# Reading a minibinder's interface with PLK4

The surface covered by the binder combines a largely hydrophobic helix face with neighbouring loops that mix greasy and charged side chains. It belongs to the serine/threonine-protein kinase PLK4 from Phytophthora, and the sequence shown may represent a single domain.

Target sequence: MFIIVLQEYTLLEFLGEGATAQVYLAEHEASGARVAIKVIDKLLIQRAQLESKVRQEMVLHSELQHPHVLRVESVFEDARNYYMTLEYCARRSLSAVVKTLPGRKMDEQLVKRLFRQVVAGVVYLHASGVIHRDLKLANLLLTDTGNVKISDFGLAARLGLVFSFY

Starting binder, 78 residues: DDDDDDDSPEGRRRRRRGRRLVDRYIREIRRARARGELSSVVYLFFAASAELFKDKRYRRALDEFYARAAKDLLDYLA

Predicted complex (target, then binder):
Amino acid sequence: MFIIVLQEYTLLEFLGEGATAQVYLAEHEASGARVAIKVIDKLLIQRAQLESKVRQEMVLHSELQHPHVLRVESVFEDARNYYMTLEYCARRSLSAVVKTLPGRKMDEQLVKRLFRQVVAGVVYLHASGVIHRDLKLANLLLTDTGNVKISDFGLAARLGLVFSFY
Amino acid sequence: DDDDDDDSPEGRRRRRRGRRLVDRYIREIRRARARGELSSVVYLFFAASAELFKDKRYRRALDEFYARAAKDLLDYLA
């Protein structure tokens, strides 16, 4: 019985899709708060033999809490789908932002500030026993206040103790 | 984990190549830091990630790269 969560959100816009999921912008009806909702079709991931990987992503990502790691708000399911509600980053990815800049050149002080945020997030992940393994500009999202969030934990793994010096 | 523990001659060569790539990238990042070249530091960080990510058999190398690079860069960027 998970109809209530979808009844609480109005889907506003399709944001994109990946191998296992479709992502939508949604608005919470009572509060007006905006989230991204990641919708994962159970039958598709079972047929593709990806269910274990997807469940690992959901659990691993849900445990992370850091200013520069994309926040998972909730995880739920119904008979057809898994759902993740995620912090919404209005400015899209750094990859998309850079493509819109004249000459593809960003101010150096801004680059330093954003890169510091990425590194702080990576340190947090390693201290939490997590390696992201897919860090690229497309997986670094910007909030409307200009802050970076590391996203997309589909390739992340638990860090082995032999490689940890945190 | 299954790919990183390959004991074949190919597995050993790949692990050695991965370690050399990490050492080279760490060295290049440190040199760029010393020269004050922030854009080079950023580029090298993502370039190393991309190269080591290409192949699951560089998994240990990728893990090592992040552990070493993140520590060094937090000190630099503080």

The binder lays its second and third helices across this surface. All structures and binding outcomes here are computational estimates, and none has been measured.

## Trial 1

Q: What does L77V, near the end of the binder's third helix, do to the starting design?

A: Computed binding stays about level. Leucine rests against target K112, F115 and R116. The shorter valine keeps R116 and picks up V119, which binder L74 stops touching. The contacts shuffle without a net gain, and the starting design remains the best design so far.

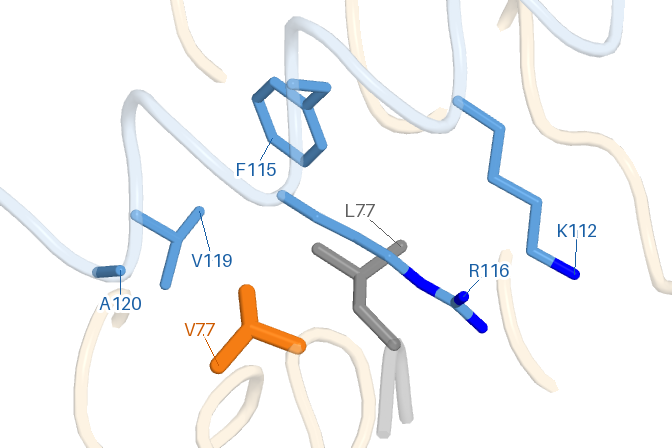
L77V near target K112, F115, R116 and V119, with the old side chain gray, the new one orange and target residues blue. Throughout, dashed lines are the polar contacts of just the one model drawn; the text follows the consensus of the predictions, so the two can differ.

## Trial 2

Q: Does R60K, one positive side chain for another in the third helix, matter?

A: It scores about the same as the starting design. Arginine only grazes target F163, and lysine makes no lasting contact, so there seems little to lose. R60 stays.

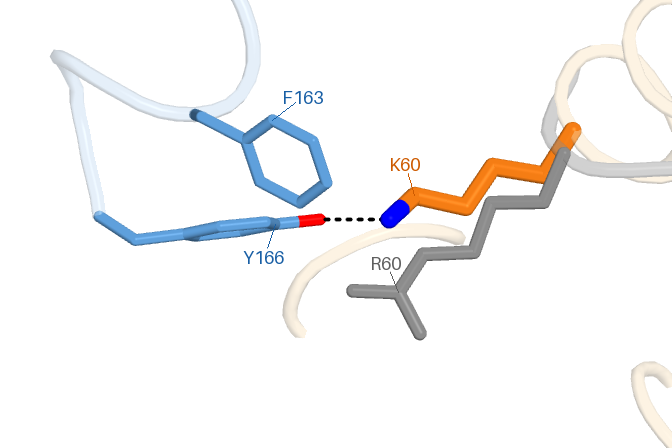
R60K with target F163 and Y166.

## Trial 3

Q: What comes of adding a methyl group in the second helix with S49T?

A: Predicted affinity is essentially unchanged. Serine and threonine both merely brush target L135, so the extra methyl apparently finds little to fill. The replacement is not kept.

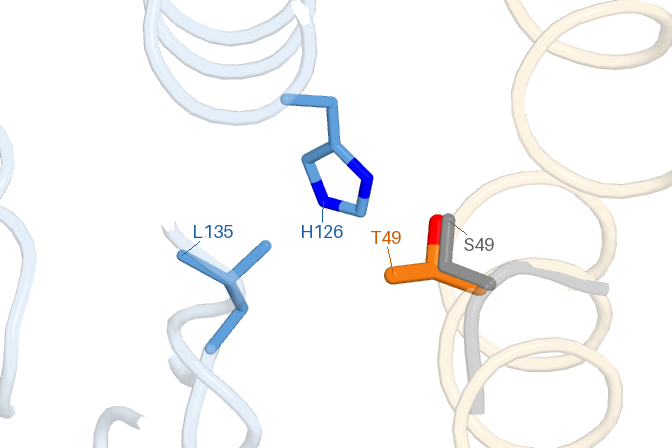
S49T near target H126 and L135, with the old binder superimposed on the new pose.

## Trial 4

Q: How does F46I/F53V, which trades two aromatic rings in the second helix for branched side chains, fare?

A: Computed binding goes down. Binder F46 lies against target L135, K136 and L140, and F53 against R133 and L155. After the replacements, the binder cannot be placed reliably. The smaller side chains may leave gaps, but this pair cannot tell us which is responsible. Both are discarded.

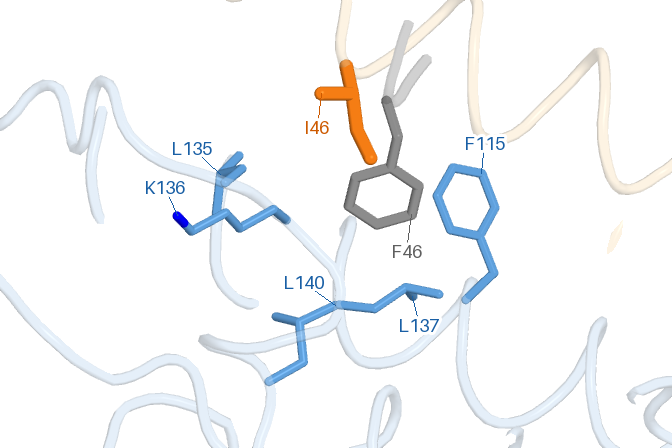
F46I with target F115, L135, K136, L137 and L140.

## Trial 5

Q: What happens with Y66Q, a flexible amide in place of a ring in the third helix?

A: Predicted affinity increases greatly. Tyrosine presses against target H126, I131 and L135, whereas glutamine only skims V122, H126, R133 and L135. Meanwhile, binder A67 gains contact with H126, and A70 with V122. Perhaps the bulky ring holds the helix away from the target, and removing it lets the neighbours settle. Y66Q is carried forward in the best design so far.

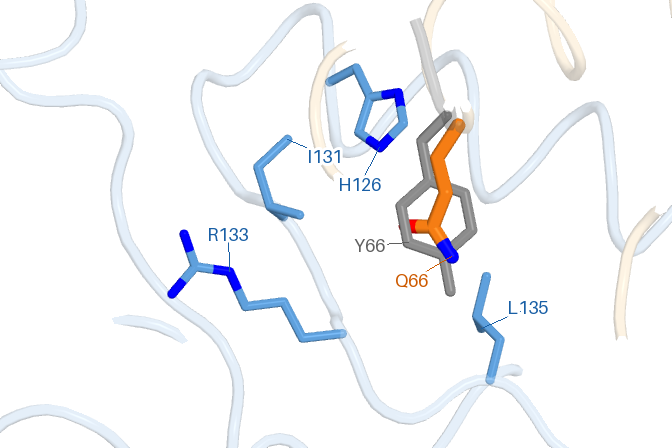
Y66Q among target H126, I131, R133 and L135.

## Trial 6

Q: What is the effect of L73V, one carbon fewer further along that helix?

A: The calculation strongly disfavors it. Leucine sits on target F115 and V119, in the hydrophobic helix face, and with valine the model finds no dependable arrangement of the complex. Valine probably falls short of this patch, and it is also less suited to a helix. L73 stays.

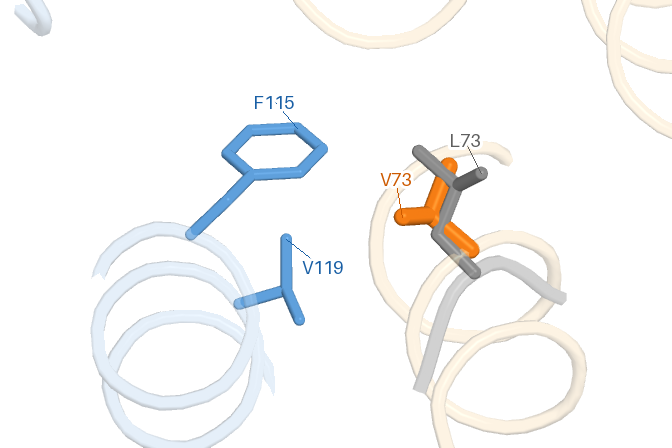
L73V beside target F115 and V119.

## Trial 7

Q: How does A67I, a larger hydrophobic side chain in the third helix, compare?

A: It scores above the best design so far. Alanine reaches only target H126, while isoleucine also meets I131 and F163. Covering more nonpolar surface is the likely benefit. A67I joins Y66Q.

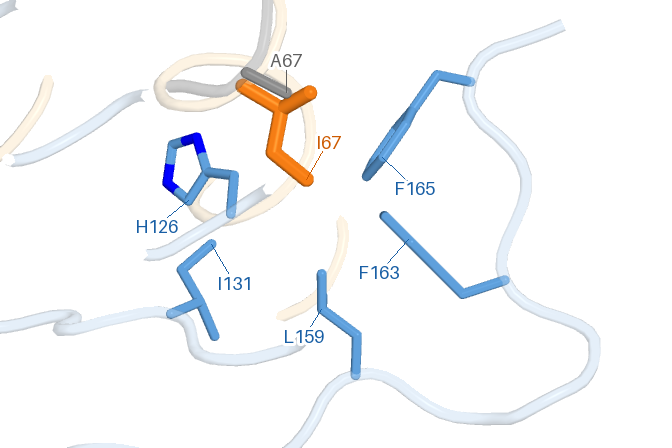
A67I with target H126, I131, L159 and F163.

## Trial 8

Q: What about V22A, in the binder's first helix?

A: Computed binding hardly moves. Neither valine nor alanine has a persistent contact with the target, which probably explains the indifference. V22 is retained.

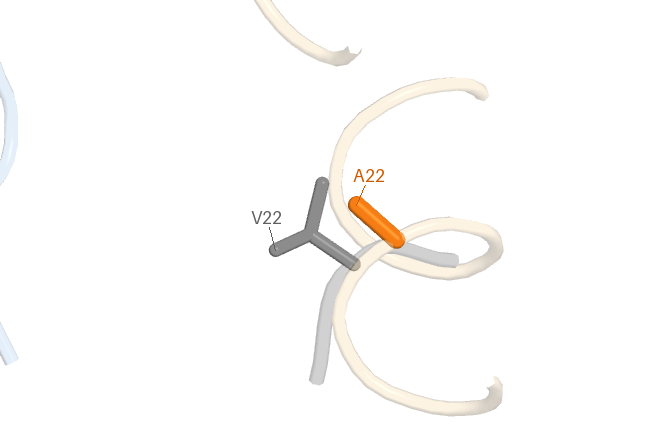
V22A, with no target residue close enough to be drawn.

## Trial 9

Q: What follows from F46K/L62E, which puts a charge in each of the second and third helices?

A: Predicted affinity decreases sharply. In the best design so far, binder F46 touches target F115, L135, K136, L137 and L140, and L62 leans on R133. The variant yields no trustworthy pose. Glutamate might seem a natural partner for R133, but nothing here shows them pairing. Burying lysine in a mostly greasy pocket could be costly, although the two effects cannot be separated. Neither replacement is kept.

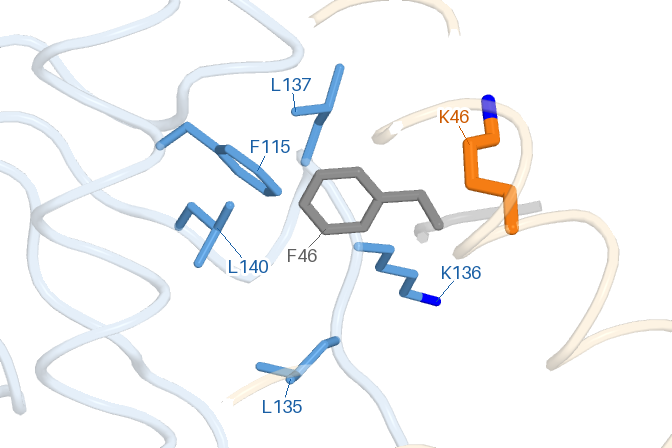
F46K with target F115, L135, K136, L137 and L140.

## Trial 10

Q: Does F53H, a more polar ring in the second helix, change anything?

A: The calculation has no clear preference. Phenylalanine now contacts target L155, whereas histidine hydrogen-bonds to the backbone of R133. A polar contact seems able to stand in for a hydrophobic one here. Without a gain, F53 stays.

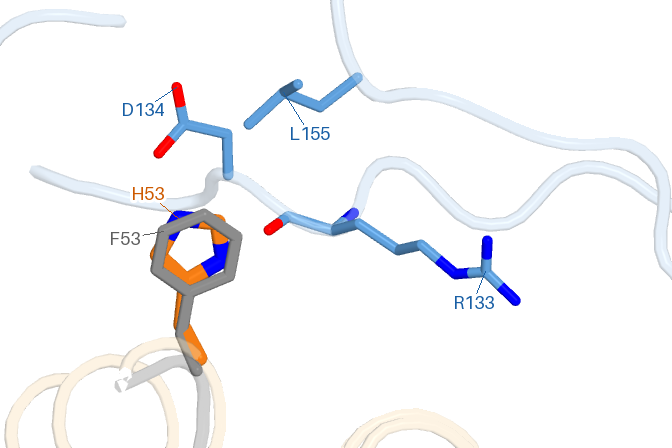
F53H near target R133, D134 and L155.

## Trial 11

Q: What does L77F, an aromatic ring at the end of the third helix, bring?

A: It scores level with the best design so far. Phenylalanine preserves leucine's contacts with target K112, F115 and R116, as well as the backbone hydrogen bond to R116. It loses V119, and binder L74 loses A120. Taken with L77V, this suggests a position tolerant of different hydrophobic sizes. Leucine remains.

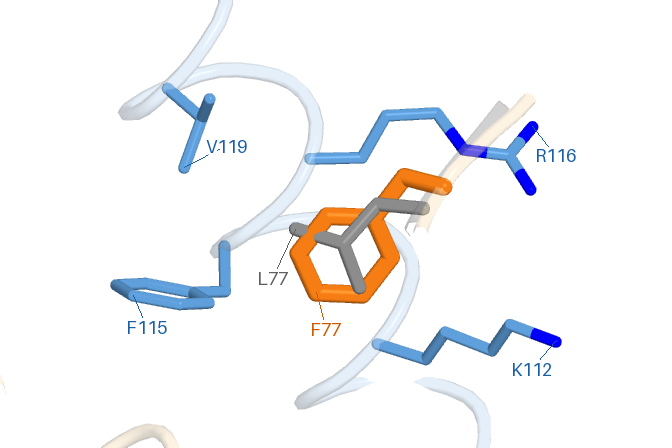
L77F against target K112, F115, R116 and V119.

## Trial 12

Q: How does the calculation treat K71R in the third helix?

A: It is neither favored nor disfavored. Lysine and arginine carry the same charge, and each makes only glancing contact with target V123. The replacement is set aside.

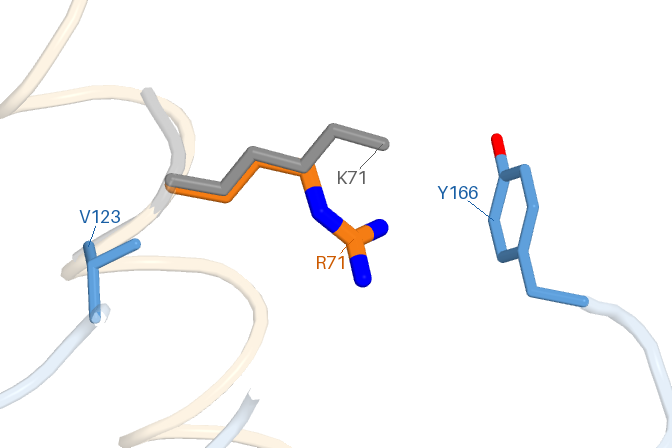
K71R near target V123 and Y166.

## Trial 13

Q: What happens when I67V shortens the isoleucine introduced earlier?

A: Predicted affinity holds about steady. Valine keeps target H126 and F163 but lets go of I131. That contact therefore looks dispensable, and either branched side chain appears large enough. I67 stays.

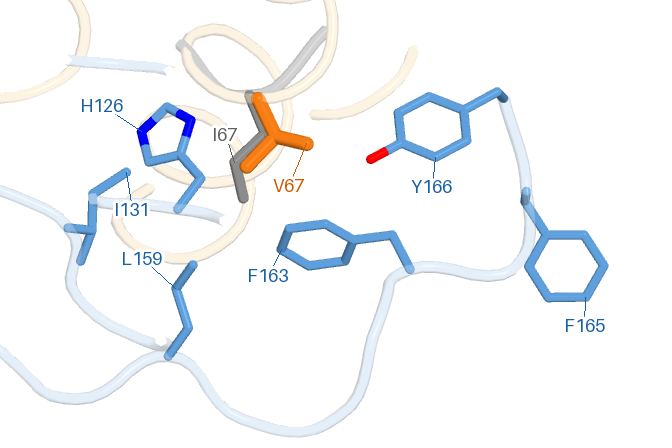
I67V with target H126, I131, L159 and F163.

## Trial 14

Q: Does removing a positive charge from the third helix with R60M make a difference?

A: Computed binding is much the same. Neither arginine nor methionine consistently engages the target in this design. As with R60K, the position seems to contribute little, and arginine is left in place.

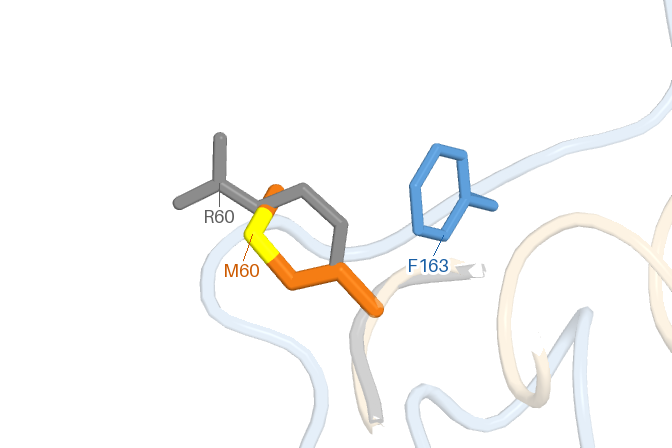
R60M near target F163.

## Trial 15

Q: What is the result of S39R/F53K, two added positive charges in the second helix?

A: Computed binding goes up. Serine makes no regular contact, but arginine lies along target K105 and E108 and hydrogen-bonds to the backbone of M106, despite sharing K105's charge. At binder position 53, lysine gives up phenylalanine's contact with L155 and forms a salt bridge with target D134. Binder Q66 also settles against L135. The new polar contacts plausibly help, but neither replacement is tested alone, so the credit is shared. Both are kept.

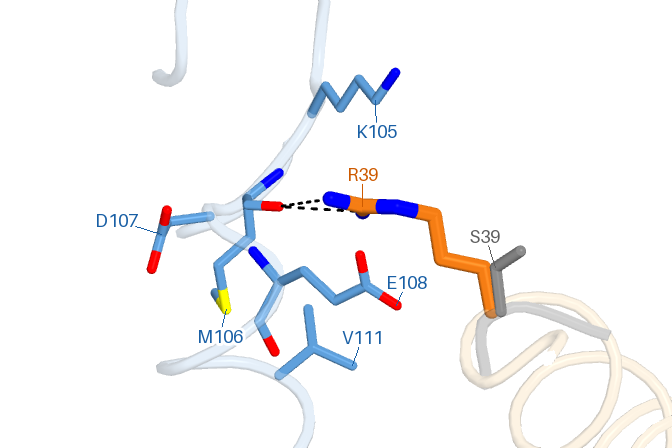
S39R with target K105, M106, D107, E108 and V111.

## The resulting design

The best design overall carries S39R/F53K/Y66Q/A67I. It scores far above the starting design, and its interface is predicted with confidence.

Final sequence: DDDDDDDSPEGRRRRRRGRRLVDRYIREIRRARARGELRSVVYLFFAASAELKKDKRYRRALDEFQIRAAKDLLDYLA

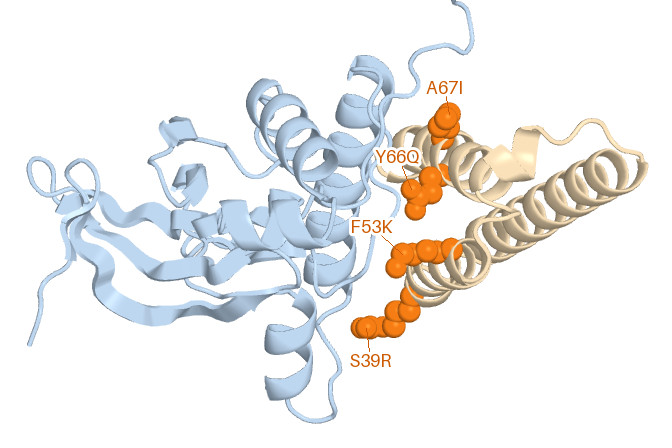
The whole final complex, with the target pale blue, the binder pale orange and side chains that differ from the start shown as orange spheres.

## What this target wants

The predictions favor a hydrophobic core over target F115, V119 and L135, supplied by binder V42, F45, F46 and L73, with L38, L74 and L77 extending it. Position 73 prefers leucine to valine, whereas 77 accepts valine, leucine or phenylalanine. Near target H126, the calculation prefers glutamine to tyrosine at binder position 66, and a branched hydrophobic side chain at 67.

At the edges, the predictions favor binder R39 and K53 as a pair, reaching the backbone of target M106 and the charge of D134. The replacements tried at binder positions 22, 49, 60 and 71 make little difference. They argue against shortening L73 and against the pairs F46I/F53V and F46K/L62E. Both pairs remove F46, so keeping that ring is prudent, although its own contribution is not isolated.